Substitutions in a nanobody directed at a DUF6881 protein

The target is a DUF6881 domain-containing protein from Micrococcales: MISYLKVVWHHEFDDEPVFLFSEIEDGWEIRKVEKFRDGRSQYAGPEGSTGDTMLSETPMPSPAEIAEDPQFTLETIDTEDFDLEWRGAGGG

The starting binder is a nanobody: QVQLQESGGGLVQAGGSLRLSCAASGISISSYDVAWYRQTPGKQRERIAIIPIINMIGYVDSVKGRFTISRDDAKNTMYLQMNSLIPEDTAVYYCNLEKVTYTDEEDFWGRGTQVTVSS

The predicted pose of the binder on its target:
Amino acid sequence: MISYLKVVWHHEFDDEPVFLFSEIEDGWEIRKVEKFRDGRSQYAGPEGSTGDTMLSETPMPSPAEIAEDPQFTLETIDTEDFDLEWRGAGGG
Amino acid sequence: QVQLQESGGGLVQAGGSLRLSCAASGISISSYDVAWYRQTPGKQRERIAIIPIINMIGYVDSVKGRFTISRDDAKNTMYLQMNSLIPEDTAVYYCNLEKVTYTDEEDFWGRGTQVTVSS
């Protein structure tokens, strides 16, 4: 089963991503886009990555676990939303 | 019983590197935010690096580019790779597991390990 998530990360760091877009297969992140406050994006996937962005090396937590954490705002997105961000980040 | 045990601290010359490890027992780190903090004398303990329950990593400006936090859930261990060390990095370093929900809060700390960077 493949699913897609958008997560807003609420933090005070100056130059860390504020959005995560994840493609998840059977609980494992297989593609990722991180987007910064200035609109810059970085990606990670099976054929490469940019910057210091890297795929999760552990299973993704459930949507319920993410939604219960006040540092995050969770949104389920579809394939088209993810692919827009993926291509915008340069993933192809 | 939950225990976090840091290792890898010590004395190092400026420009050098250290790798801190933190092994957890009595709890699985997979459900927690993992973080490293440090404290210098006379200052409040500062969170310098964090990996939340999703893999989005944050560093304070003073260490970004030089330090790398990682987690290995299979080994139940988190790490801090510290490169290009400067005397200002001298501190006691603490590993931390934290889980905060709207109704509950869990927080676990290691005992700390001293890192001393000589000029």

The site combines a hydrophobic patch, including target V7, W9, F13, L20, P61, I66 and F72, with acidic stretches around target D14 to E16 and E65 to D69. The binder lays CDR2 across the patch and brings CDR3 against target E68 and P70. Numbering is sequential along each chain and follows no antibody scheme.

Every structure and every change in binding described here is computed, with nothing measured. Each variant is compared with its parent, the best design up to that point, and substitutions always refer to the binder.

1. If the binder carries I54V, does its predicted binding get stronger? No, it weakens greatly. In the parent, this CDR2 isoleucine nestles among target V7, P61, I66 and F72, whereas the variant cannot be placed on the target with confidence. Valine is just one methylene shorter, which suggests that this hollow needs to be filled closely. I54 stays.

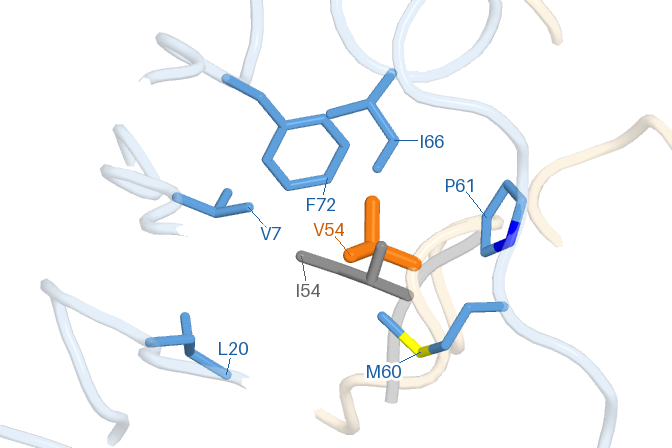
I54V beside target V7, P61, I66 and F72, with the old side chain gray, the new one orange and target residues blue. Dashes in these pictures mark polar contacts in a single prediction; only those that persist from model to model count as bonds in the text.

2. True or false: D33S+V100I is predicted to bind less tightly than the parent. True, and by a wide margin. Binder D33, in CDR1, hydrogen bonds to target Q71 despite the like charge of target D69 nearby, while V100, in CDR3, rests on target P70. The variant has no dependable bound structure. Serine may fall short of Q71, or isoleucine may crowd P70, but we cannot separate the effects. Neither is kept.

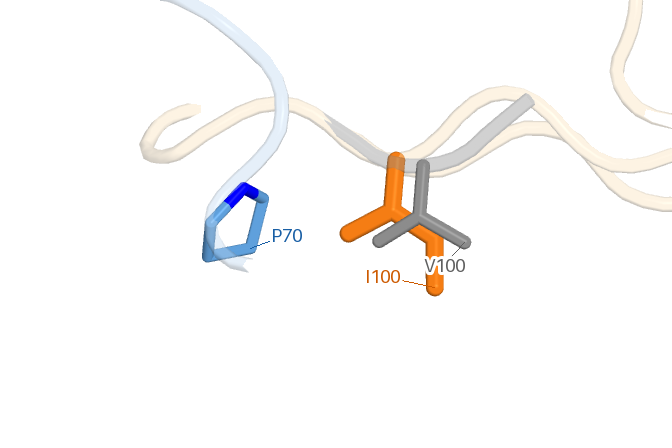
V100I next to target P70.

3. Does G58Y lose predicted affinity? Yes, a great deal. This CDR2 glycine only grazes target W9, F13 and E16, and with tyrosine there the binder's placement becomes uncertain. An aromatic ring might seem a natural partner for W9 and F13, but there may be no room for it, or the backbone may need a shape that glycine permits. G58 stays.

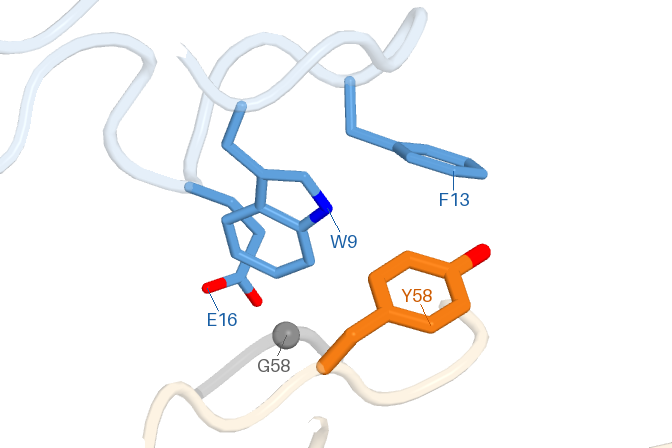
G58Y near target W9, F13 and E16.

4. Might P52L be expected to bind more poorly? Yes, far poorer binding is expected. The CDR2 proline sits against the rings of target W9 and F72, and no convincing complex emerges with leucine. Both side chains are nonpolar, so the likelier trouble is that leucine reaches too far for the available space. The parent is unchanged.

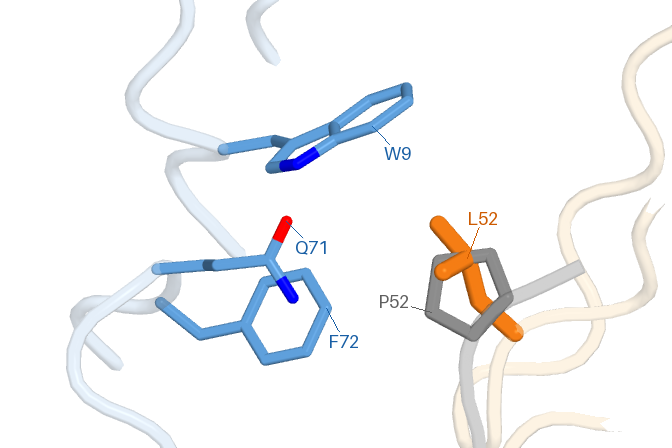
P52L with target W9, Q71 and F72.

5. With I57H, does predicted binding get stronger? Yes, it does. The CDR2 isoleucine makes only glancing contact with target W9 and E16, while histidine packs against target D52. Binder N55 also gains a hydrogen bond to the backbone of target L55, although framework K64 loses its salt bridge to target D15 and its packing on E16. A polar ring plausibly suits these acidic surroundings better than a hydrocarbon does. This variant becomes the parent.

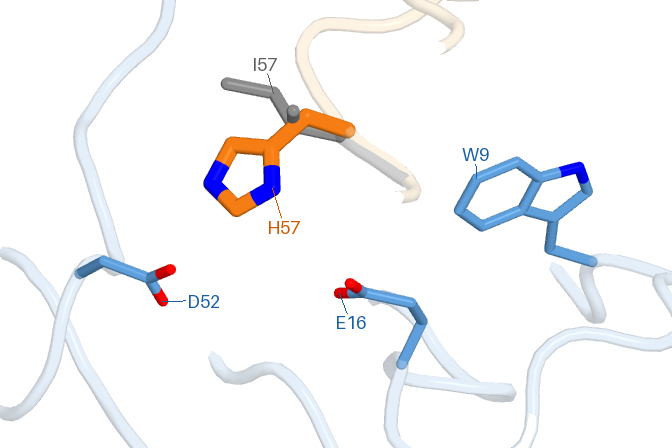
I57H among target W9, E16 and D52.

6. True or false: H57N+G58N is predicted to bind less tightly than its parent. True, much less tightly. The substitutions replace the histidine lying against target D52 and the glycine beside target W9, F13 and E16, and the resulting complex is too uncertain to read. Having seen G58Y, we may suspect position 58, but the shorter side chain at 57 could also contribute. Both are dropped.

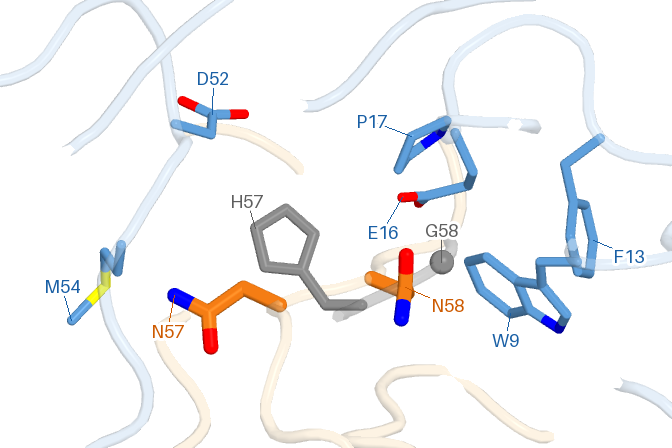
H57N+G58N with target W9, F13, E16, P17, D52 and M54.

7. Does I53L+Y59V lose predicted affinity? Yes, the loss is large. In the parent's CDR2, I53 leans on target P61 and F72, and the backbone of Y59 hydrogen bonds to target E16. No reliable arrangement is found for the variant. Leucine moves the branch point of a packing side chain, and valine removes an aromatic ring, so either could be responsible. The parent stands.

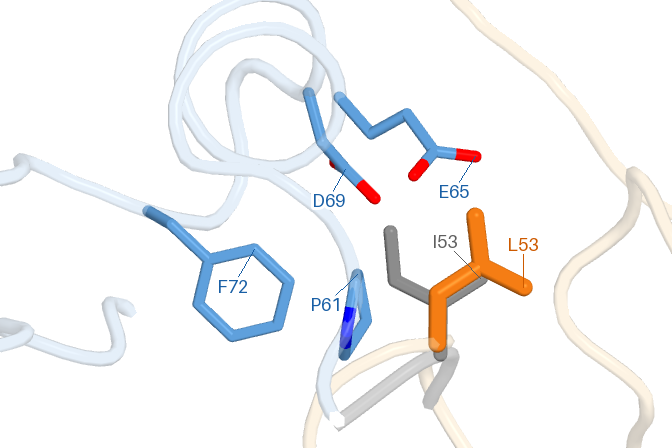
I53L beside target P61, E65, D69 and F72.

8. Might H57R+K99R be expected to bind more poorly? No, it should bind better. Where histidine packs on target D52, R57 hydrogen bonds to that residue's backbone and lies against target M54. In CDR3, K99 has no lasting contact, but R99 forms salt bridges with target E68 and D69 and a hydrogen bond to the backbone of E65. Lysine and arginine carry the same charge, so reach and the broad guanidinium group probably explain these new contacts. We cannot divide the credit between the substitutions, and both enter the new parent.

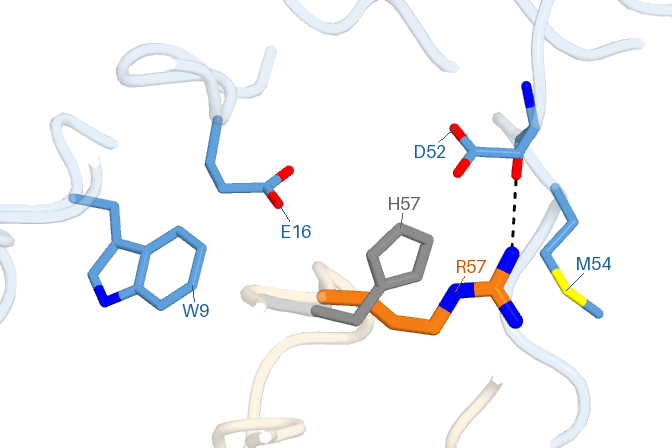
H57R with target W9, E16, D52 and M54.

9. If the binder carries I50V+Y102F, does predicted binding get stronger? No, it stays about the same. In CDR2, valine packs on target W9 and F13 just as isoleucine does. In CDR3, phenylalanine preserves the tyrosine's packing on target E68 and P70, along with its backbone-to-backbone hydrogen bond to E68. The extra methylene at 50 and the hydroxyl at 102 appear dispensable, at least when removed together. With nothing gained, the parent is retained.

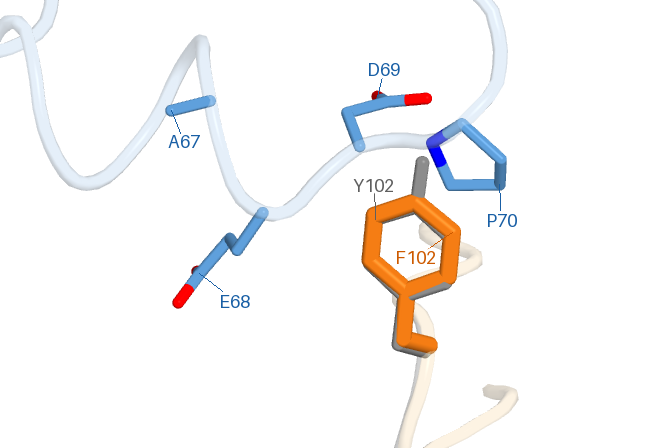
Y102F alongside target A67, E68, D69 and P70.

10. True or false: R99I is predicted to bind less tightly than the parent. True, far less tightly. Isoleucine gives up the arginine's bonds to target E65, E68 and D69 and finds no stable partner. In CDR2, I50 also loses its packing on target W9, I53 on F72 and I54 on L20. New salt bridges from binder R57 to target E57 and from binder K64 to target D15 evidently do not compensate. This single substitution supports the view that arginine anchors CDR3 to the acidic stretch, and R99 stays.

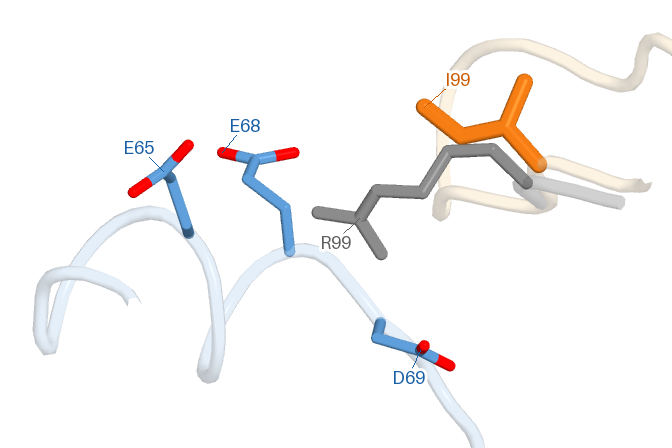
R99I facing target E65, E68 and D69.

11. Does I53D lose predicted affinity? Yes, severely. The isoleucine covers target P61 and F72, and with aspartate the binder has no well-defined position. The substitution removes nonpolar surface and brings a negative charge near target E65 and D69, both plausible penalties. Together with I53L+Y59V, it hints that isoleucine's shape matters too, though leucine is never tested alone. I53 stays.

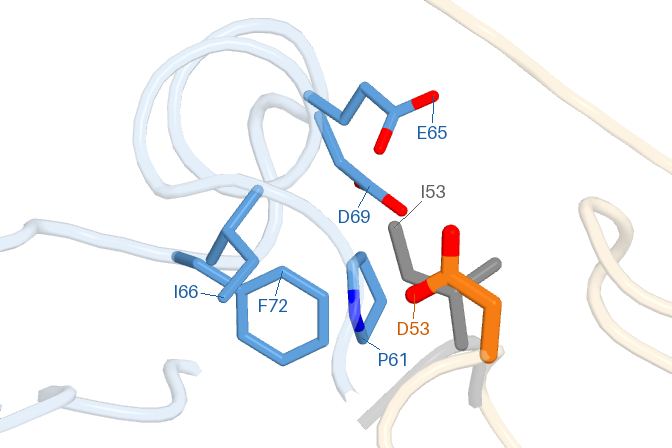
I53D near target P61, E65, I66, D69 and F72.

12. Might P52L+R57G be expected to bind more poorly? Yes, much more poorly. In the parent, P52 meets target W9 and F72 while R57 engages target D52 and M54, but the variant yields no trustworthy complex. Glycine cannot supply the arginine's side-chain contacts. Still, P52L is already very damaging alone in an earlier parent, so we learn little about position 57. Neither is carried forward.

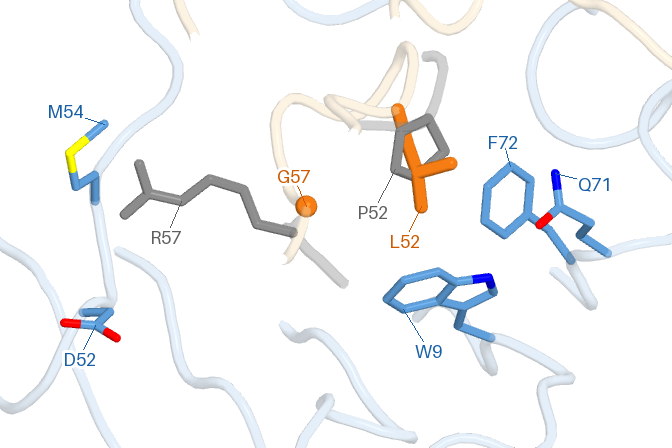
P52L+R57G with target W9, D52, M54, Q71 and F72.

13. With P52T, does predicted binding get stronger? Yes, it strengthens. Threonine packs on target W9 and F72, the same partners as proline, so the contacts do not explain the gain. One possibility is that it remains compact enough for a space that leucine overfills, while letting the loop settle more comfortably. This variant becomes the parent.

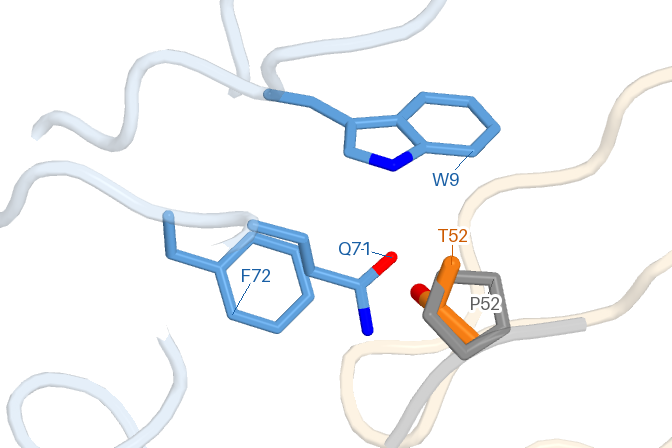
P52T against target W9, Q71 and F72.

14. True or false: Y59R is predicted to bind less tightly than its parent. False, the two are roughly equal. Arginine keeps the backbone hydrogen bond to target E16 and adds salt bridges to target E16 and D52, while binder K64 gains one to target D15. These pairings may only repay the cost of stripping away water and restraining a flexible side chain. The parent keeps Y59.

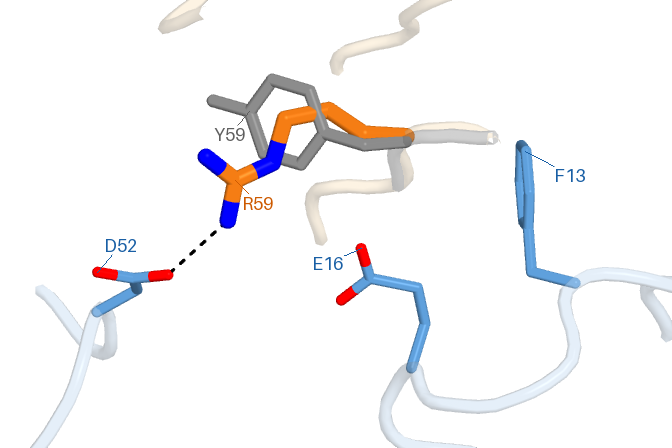
Y59R with target F13, E16 and D52.

15. Does D104T lose predicted affinity? No, affinity is essentially preserved in the model. Neither aspartate nor threonine at this CDR3 position makes a persistent contact with the target. Removing a negative charge might seem helpful against an acidic partner, but this one is probably too far away to matter. D104 is retained.

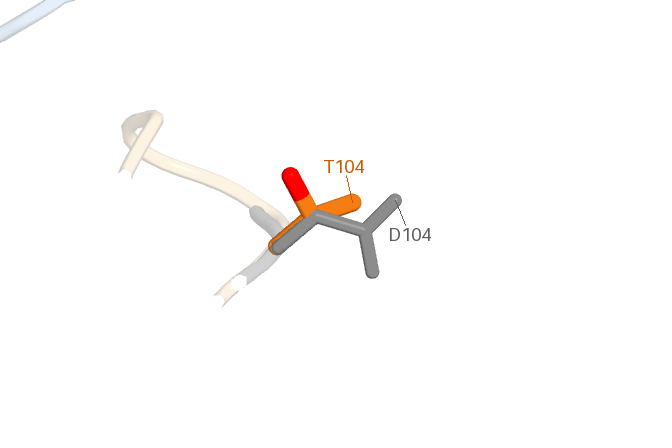
D104T, with no target residue close enough to be drawn.

16. Might D33I+G58S be expected to bind more poorly? Yes, substantially so. Isoleucine cannot make the side-chain hydrogen bond from binder D33 to target Q71, and serine adds bulk where G58 skims target W9, F13 and E16. How this variant would sit is unresolved. Every variant that alters either position fares badly, but only G58 has been replaced alone, so the case for D33 is weaker. Both substitutions are discarded.

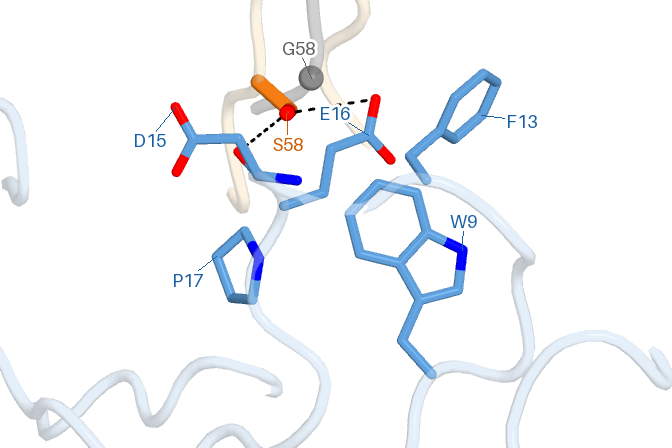
G58S near target W9, F13, D15, E16 and P17.

The best design overall carries P52T+I57R+K99R and is predicted to bind far better than the starting nanobody, with a confidently modelled interface. Its sequence is: QVQLQESGGGLVQAGGSLRLSCAASGISISSYDVAWYRQTPGKQRERIAIITIINMRGYVDSVKGRFTISRDDAKNTMYLQMNSLIPEDTAVYYCNLERVTYTDEEDFWGRGTQVTVSS

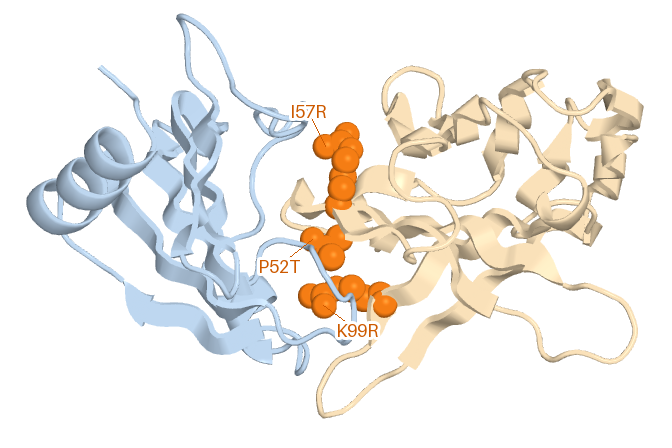
The whole final complex, with the target pale blue, the binder pale orange and the side chains that differ from the start as orange spheres.

So what does this target want from a binder? The predictions favor a closely fitted, largely hydrophobic CDR2. Binder I54 fills the hollow formed by target V7, L20, M60, P61, I66 and F72, and I53 covers P61 and F72. Position 52 does best with a compact threonine against target W9 and F72, and position 58 with glycine. Position 50 appears to accept isoleucine or valine. Binder N55 and M56 add hydrogen bonding and packing respectively, though neither is tested by substitution.

Around that core, the predictions favor arginine at 99, paired with target E68 and D69, and a long polar side chain at 57, where arginine lies against target M54 in the final design. Either tyrosine or phenylalanine appears to serve at 102, over target E68 and P70, and D33 is prudently left to bond with target Q71.

The models argue against shortening I54, putting leucine at 52 or an acid at 53, adding a side chain at 58, and making position 99 hydrophobic. Nor do they reward a more positive charge everywhere: the changes at 59 and 104 leave predicted binding about where it is.